Student: What surface of the target does this binder cover? The target is an exonuclease domain-containing protein from Orchidvirus, and the binder is a 68-residue minibinder.

Target: MPNYALAVDIETTGLNPIENVVLEVGMIIFDRDTFEEVSDFSAVVVNDVVIEHLNYLEQTAAWIKANWAEAQGKNMDQHIVWDMHVASGLAAHIRSWHEQGYRKDLAQIEQEAIALLKDYNIGKGKQSSPAVGSSVHFDRKFIDLKMPELSTGCFHYRNVDISTVKTLASWWVPEATVKRDEEITPKKSHRVLDDCRDSLAELRFYKDVFFDADFIMGGW

Starting binder: MDELDEAIESVEFYLAFSLDTIDDEAILEFLDEARDGGEITAEDVNDLIRTLLEGGSFQEWLEAFDSR

Tutor: The binder's first and third helices cover a largely hydrophobic patch around target Leu15, Ile80, Val81 and Met84. The loop after its first helix and the start of its second reach a more polar region, including target Lys166, Arg180 and Lys188. All structures and binding outcomes here are computed predictions, not measurements.

Student: Explain what Phe13Tyr + Phe17Ala + Leu53Ile in the binder does to binding.

Tutor: It is predicted to impair binding. Originally, binder Phe13 and Phe17 share the hydrophobic patch, and Leu53 rests against target Ile80 and Asp83. The variant cannot be placed reliably, so its contacts cannot tell us which substitution is responsible. The starting design remains the running best.

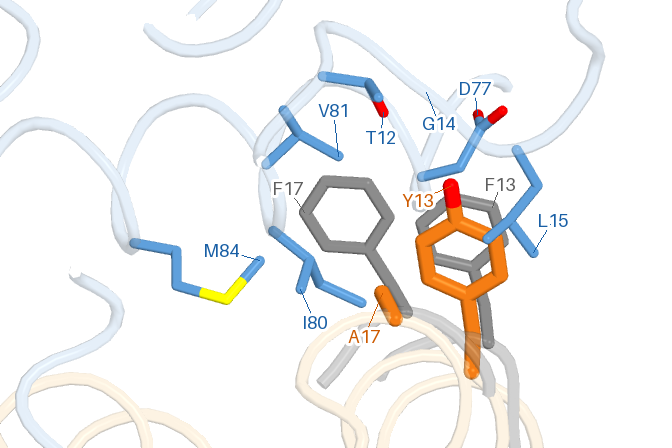
Phe17Ala and Phe13Tyr near target Leu15, Ile80, Val81 and Met84, with old side chains gray, new ones orange and target residues blue. These views use one predicted model apiece and draw its polar contacts as dashes; the description keeps to bonds found in a majority of the models.

Student: What does Glu6His + Ser10Ile + Phe17Ser do to affinity?

Tutor: Nothing meaningful; predicted affinity holds steady, and none is kept. In the first helix, His6 loses the contact with target Gly73, and Ile10, like the serine, only grazes the target. Ser17 gives up the ring's hydrophobic packing and makes a backbone hydrogen bond to target His190. The binder shifts, bringing its Leu19 against target Ala87, Ser189 and His190, which may compensate.

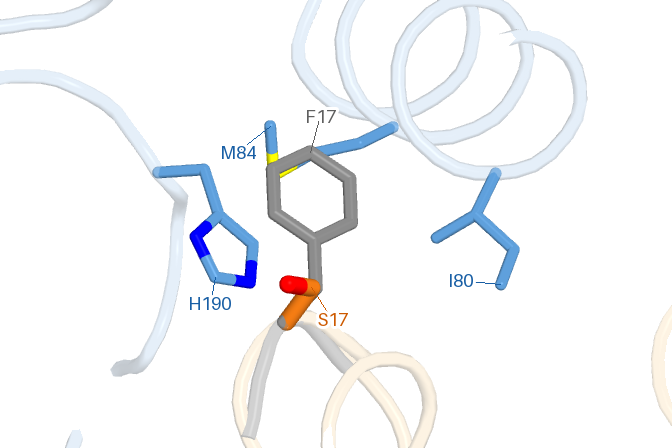
Phe17Ser near target Ile80, Met84 and His190, with the old binder laid onto the new pose.

Student: In the model, does Phe13Leu tighten or loosen the complex?

Tutor: Neither; modelled binding is about the same, and Phe13 stays. Its ring lies against target Leu15, Asp77, Ile80 and Val81. Leucine is also hydrophobic, but the variant's placement is too uncertain to say whether it does the same job.

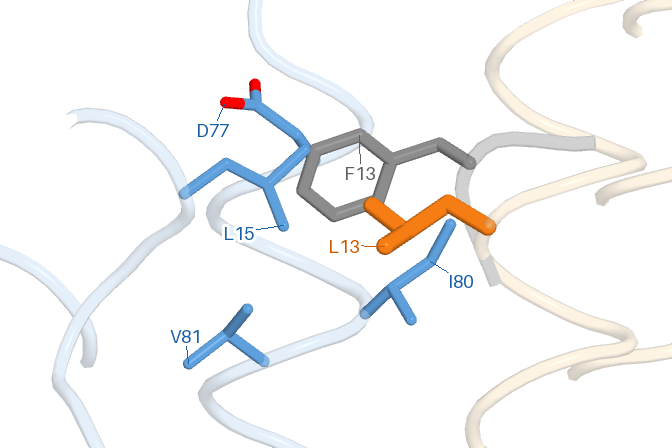
Phe13Leu beside target Leu15, Asp77, Ile80 and Val81.

Student: Should I expect Asp23Ala to leave binding intact, or change it?

Tutor: Expect it to stay intact. The binder's loop loses a salt bridge to target Lys188, while neighbouring Ile22 gains contact with target Arg180. The bridge seems dispensable or compensated, and the running best is unchanged.

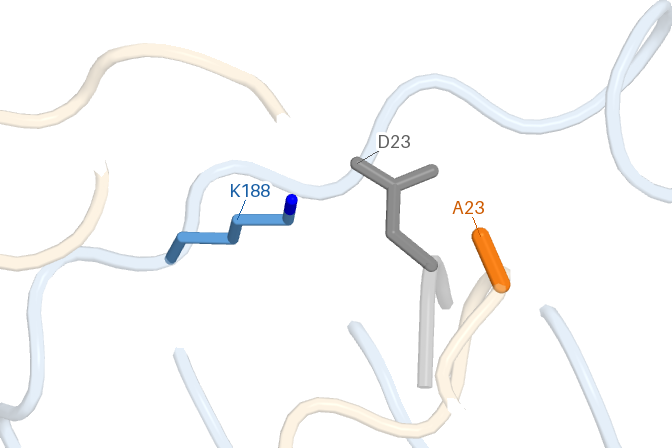
Asp23Ala beside target Lys188.

Student: Is binding enhanced by Leu53Ile alone?

Tutor: Yes, greatly enhanced in the prediction, and this becomes the running best. This third-helix residue keeps target Asp83 and exchanges Ile80 for Met84. Binder Tyr14 gains packing and a hydrogen bond with target His190, and the Ile22 backbone bonds to target Lys166, although Phe17 leaves target His85. Isoleucine branches closer to the backbone, which may seat the whole binder better. The first round's loss therefore probably came from one or both phenylalanine substitutions.

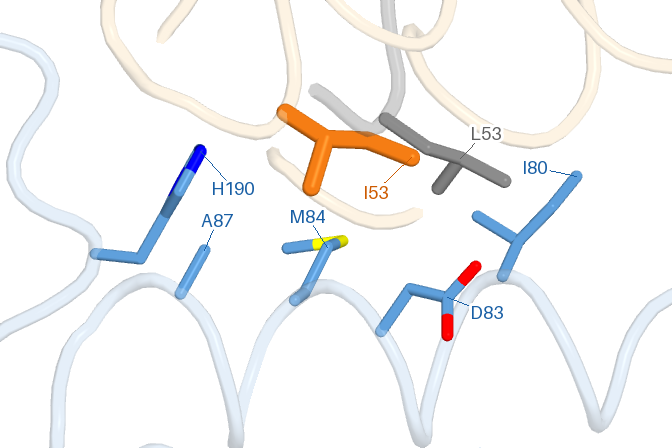
Leu53Ile among target Ile80, Asp83, Met84 and His190.

Student: Explain what Ile53Tyr does to binding.

Tutor: It severely impairs predicted binding, so Ile53 stays. Isoleucine sits against target Asp83 and Met84, whereas the tyrosine variant finds no dependable position. The ring is plausibly too bulky to fit against this target helix.

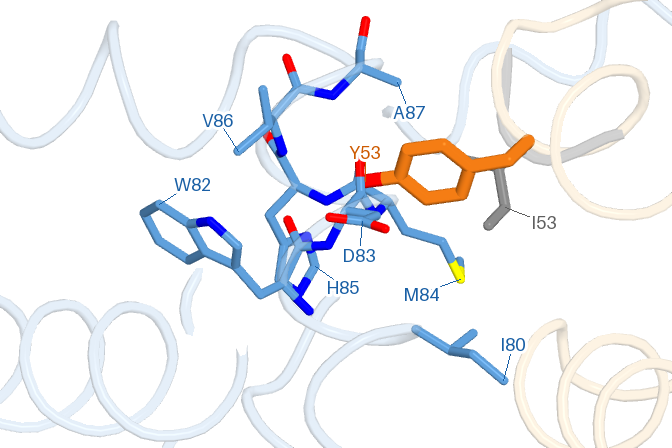
Ile53Tyr laid onto the earlier design's pose, near target Ile80, Asp83, Met84 and Ala87.

Student: What does Asp24Glu do to affinity?

Tutor: It lowers predicted affinity and is dropped. Asp24, at the start of the binder's second helix, forms a salt bridge with target Lys166, while Glu24 holds no lasting contact. The charge is identical, so side-chain length seems to matter.

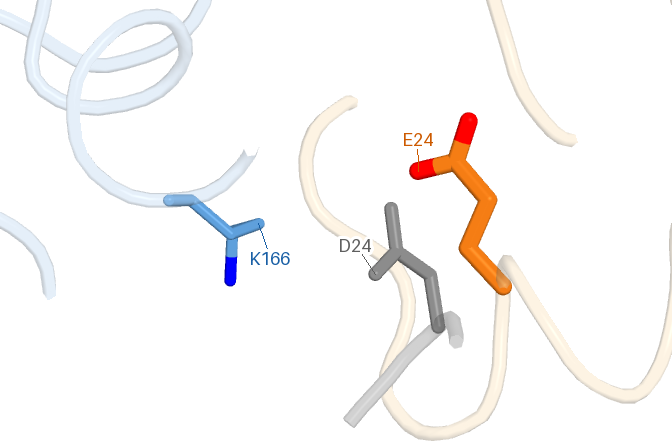
Asp24Glu beside target Lys166.

Student: Does Phe13Trp tighten or loosen the modelled complex?

Tutor: It loosens the modelled complex, so Phe13 remains. Tryptophan retains target Asp77 but loses Leu15, Ile80 and Val81. The larger ring apparently cannot settle into the hydrophobic site that phenylalanine occupies.

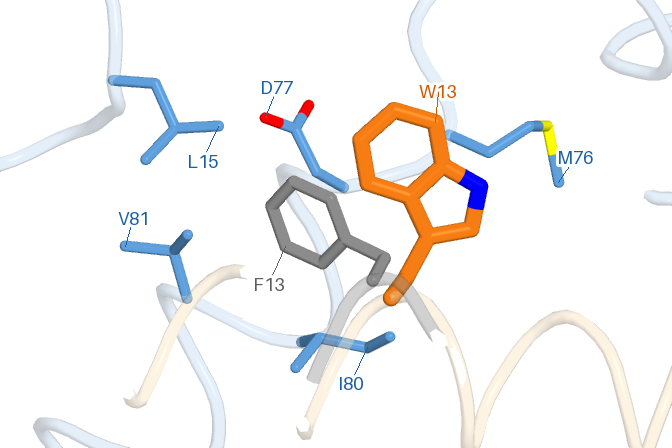
Phe13Trp among target Leu15, Asp77, Ile80 and Val81.

Student: Should I expect Leu19Lys to leave binding intact, or change it?

Tutor: Expect a change for the better; it joins Ile53 in the running best. Leucine in this loop touches target Ser135 and Phe138. Lysine keeps Ser135, forms salt bridges with target Asp9 and Asp139, and hydrogen-bonds to the backbone of target Ile10. Its long chain delivers a positive charge to an acidic pocket, which probably explains the gain. Binder Asp20 also loses a close approach to the like-charged target Asp195.

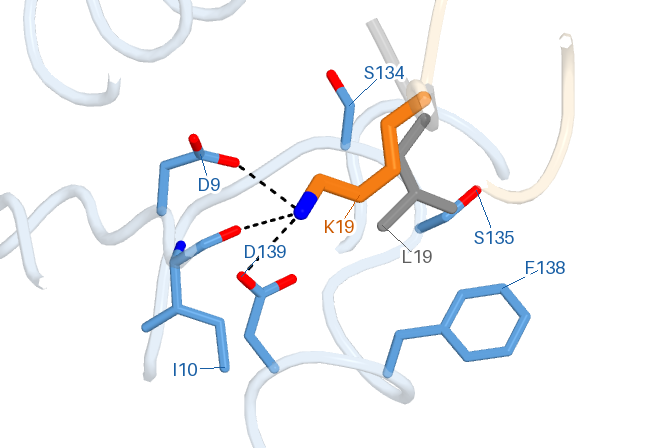
Leu19Lys among target Asp9, Ile10, Ser135, Phe138 and Asp139.

Student: Is binding enhanced by Glu6Ser + Ile22Ser + Asp24Val?

Tutor: No, predicted binding is diminished, and none is kept. Ser6 loses the hydrogen bond to target Gln72. Ser22 gives up packing against target Ile184, Pro186 and Glu202, along with backbone bonds to Lys166 and Arg180. Val24 cannot form the salt bridge to target Lys166, and binder Glu25 loses its contacts too. The loop and second helix appear to lose their grip, though the blame cannot be assigned to one substitution.

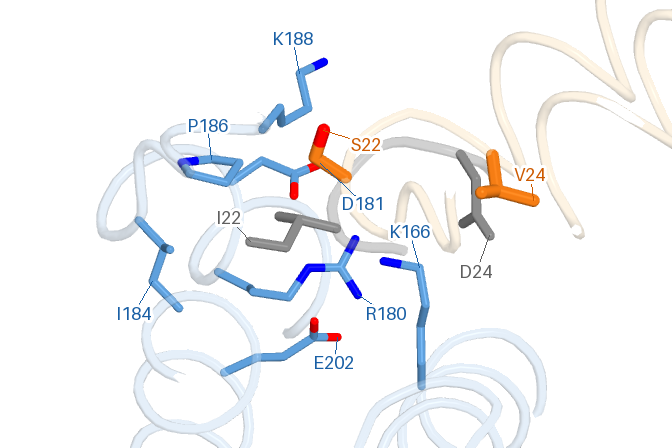
Ile22Ser and Asp24Val near target Lys166, Arg180, Ile184, Pro186 and Glu202.

Student: Explain what Tyr14Arg does to binding.

Tutor: It sharply impairs predicted binding, so Tyr14 stays. From the first helix, tyrosine touches target Ile80 and His190 and hydrogen-bonds to the histidine. Arginine keeps only Ile80, the binder shifts, and its Ile22 loses backbone bonds to target Lys166 and Arg180. The rigid ring may brace the binder in a way that a flexible, charged chain cannot.

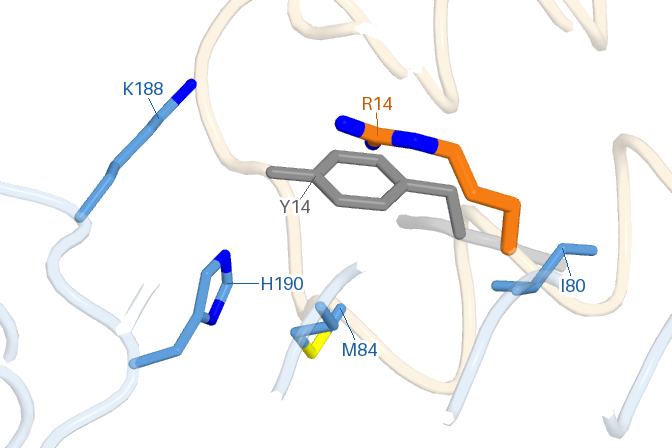
Tyr14Arg near target Ile80, Met84, Lys188 and His190.

Student: What does Ile53Trp do to affinity?

Tutor: It lowers predicted affinity a great deal and is dropped. Tryptophan leaves target Met84, reaches Trp68, Met76 and His79, and hydrogen-bonds to Asp83. But the binder moves, separating its Tyr14 from target His190 and breaking the bond from Lys19 to target Ile10. As with tyrosine here, a large ring seems to disrupt the overall fit, whatever it gains locally.

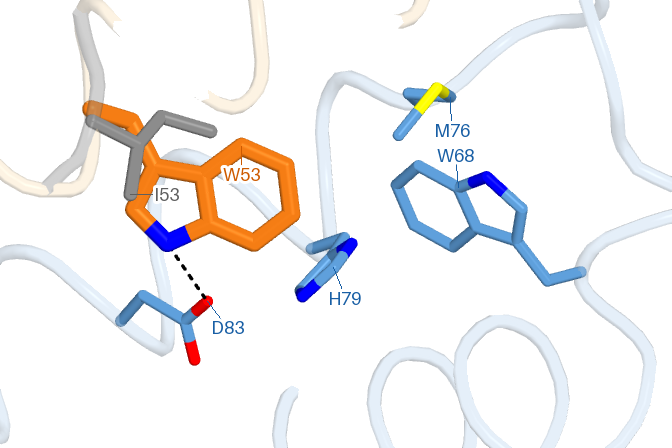
Ile53Trp near target Trp68, Met76, His79 and Asp83, with the old binder laid onto the new pose.

Student: In the model, does Phe17Met tighten or loosen the complex?

Tutor: Neither; the modelled complex is about as tight, and Phe17 is retained. Both side chains lie against target Gly14, Leu15, Val81 and Met84, suggesting that this site does not require an aromatic ring.

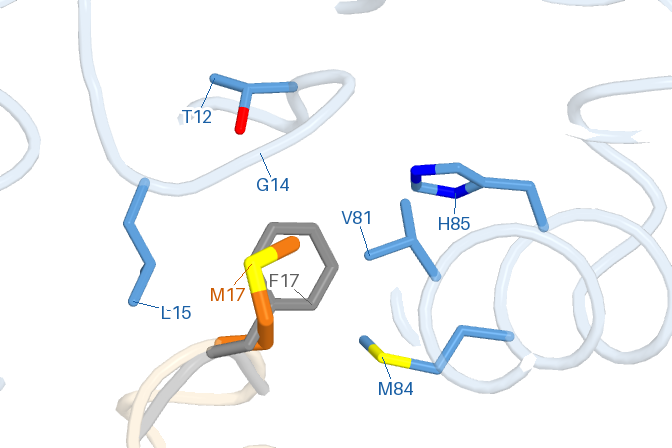
Phe17Met among target Gly14, Leu15, Val81 and Met84.

Student: Should I expect Ala16Tyr + Asp20Glu + Glu25Tyr to leave binding intact?

Tutor: Expect a change for the worse, so the running best stands. Tyr16 reaches target Leu15 and His137, where alanine had no stable contact, and Glu20 preserves the salt bridge to target Lys188. Tyr25, however, loses glutamate's packing against target Lys166, hydrogen bond to Ser170 and salt bridge to Arg180. Removing an acid from that basic patch is a plausible cause, but it is not isolated, and binder Lys19 and Ile22 lose contacts too.

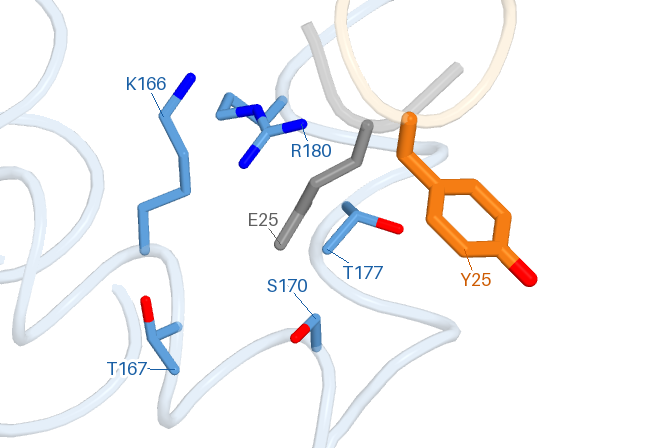
Glu25Tyr near target Lys166, Ser170 and Arg180.

Student: Is binding enhanced by Ala26Ile?

Tutor: No, it is diminished in the prediction, and Ala26 stays. Either side chain in the second helix merely brushes target Asp181. Farther away, binder Ile49 gains target Ile80, while Tyr14 loses target His190 and Lys19 its bond to target Ile10. The local contacts do not explain why.

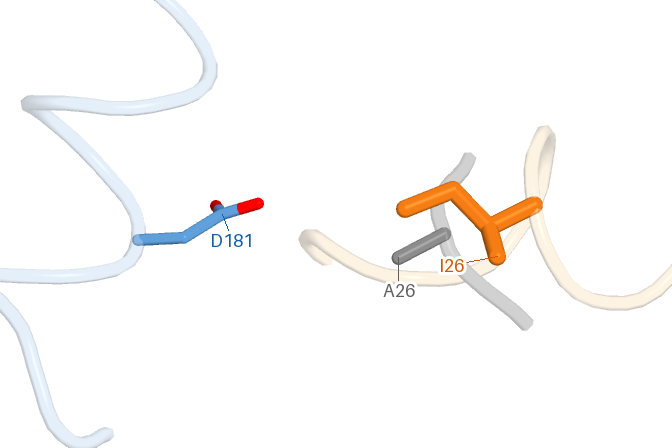
Ala26Ile beside target Asp181.

Student: Explain what Glu6Arg + Ala16Arg + Ser67Ala does to binding.

Tutor: It enhances predicted binding, and all three enter the running best. Where Glu6 bonded to target Gln72, Arg6 leans on target Trp68 and hydrogen-bonds to the backbone of Trp68 and Ala71. Arginine is well suited to donating bonds to backbone carbonyls. Arg16 gains contact with target Leu15, while position 67, in the fourth helix, has no steady contact before or after. This round cannot apportion the credit.

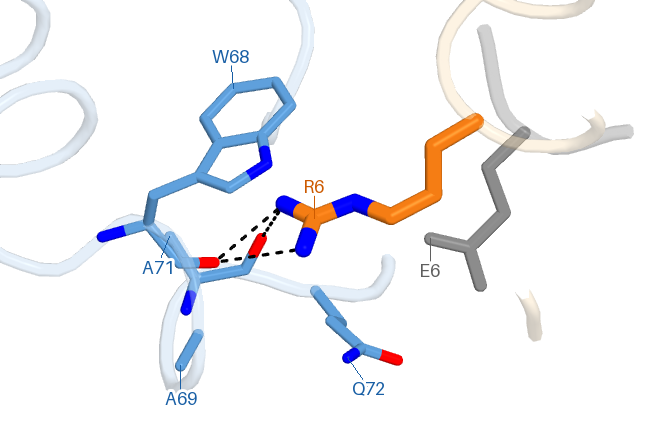
Glu6Arg near target Trp68, Ala71 and Gln72.

Student: What does Arg16Ala do to affinity?

Tutor: It raises predicted affinity, giving a new running best. Restoring alanine removes the contact with target Leu15, and binder Arg6 moves from target Trp68 to Gln72, also engaging Asn75, Met76 and Asp77. That arrangement may be the benefit. The previous gain thus appears to come from Glu6Arg, Ser67Ala or both. Binder Tyr14 loses its hydrogen bond to target His190, so that bond seems not to be essential.

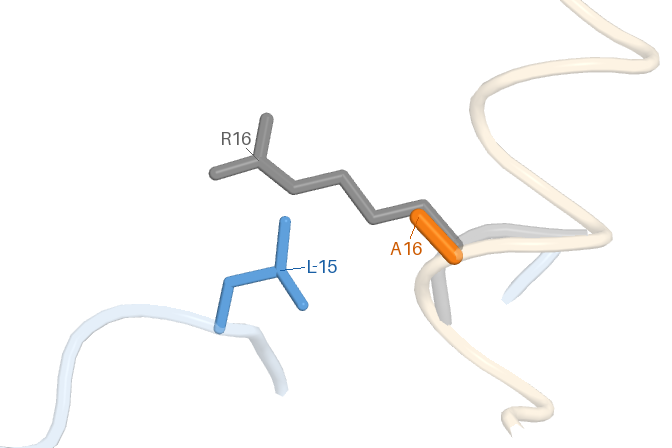
Arg16Ala beside target Leu15.

Student: Does Arg6Val tighten or loosen the modelled complex?

Tutor: It loosens the modelled complex, so Arg6 stays. Arginine hydrogen-bonds to target Gln72, Asn75 and the Met76 backbone, and forms a salt bridge with Asp77. Valine simply rests against target Trp68 and Gln72. Binder Ser10 also loses its bond to target Asp77, and Ile49 and Ile53 leave target Ile80. A short, nonpolar side chain apparently cannot replace that polar network.

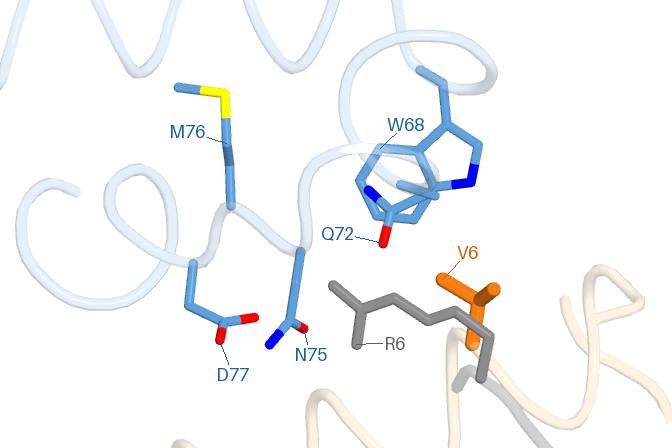
Arg6Val near target Trp68, Gln72, Asn75, Met76 and Asp77.

Student: Which design ranks best overall?

Tutor: The one carrying Glu6Arg + Leu19Lys + Leu53Ile + Ser67Ala, which is predicted to bind far better than the start.

Its sequence is: MDELDRAIESVEFYLAFSKDTIDDEAILEFLDEARDGGEITAEDVNDLIRTLIEGGSFQEWLEAFDAR

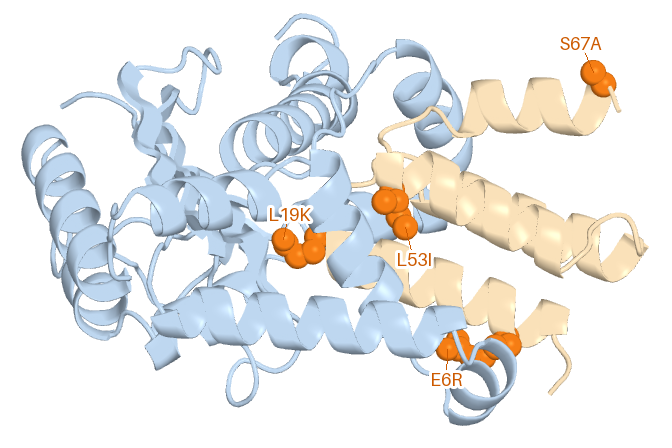
The whole final complex, with the target pale blue, the binder pale orange and side chains that differ from the start as orange spheres.

Student: What does this target want from a binder?

Tutor: On the target's Leu15, Ile80, Val81 and Met84 patch, the predictions favor hydrophobic side chains of fitting shape. That means isoleucine at binder position 53, tyrosine at 14 and phenylalanine at 13, where leucine fares similarly but with an uncertain pose. Position 17 is more tolerant, accepting methionine and, alongside other substitutions and a shifted pose, even serine.

Around that patch, they favor complementary charges: binder Lys19 for target Asp9 and Asp139, binder Arg6 for target Asp77 and its polar neighbours, and binder Asp24 for target Lys166. Binder Glu25, facing target Arg180, and the hydrophobic Ile22 also look worth keeping, although they were changed only in combinations.

They disfavor large rings at 53, tryptophan at 13, arginine at 14 or 16, valine at 6, a longer acid at 24 and isoleucine at 26. Alanine serves well at 16 and 26, so an extra contact seems worth having only if the rest of the interface stays well seated.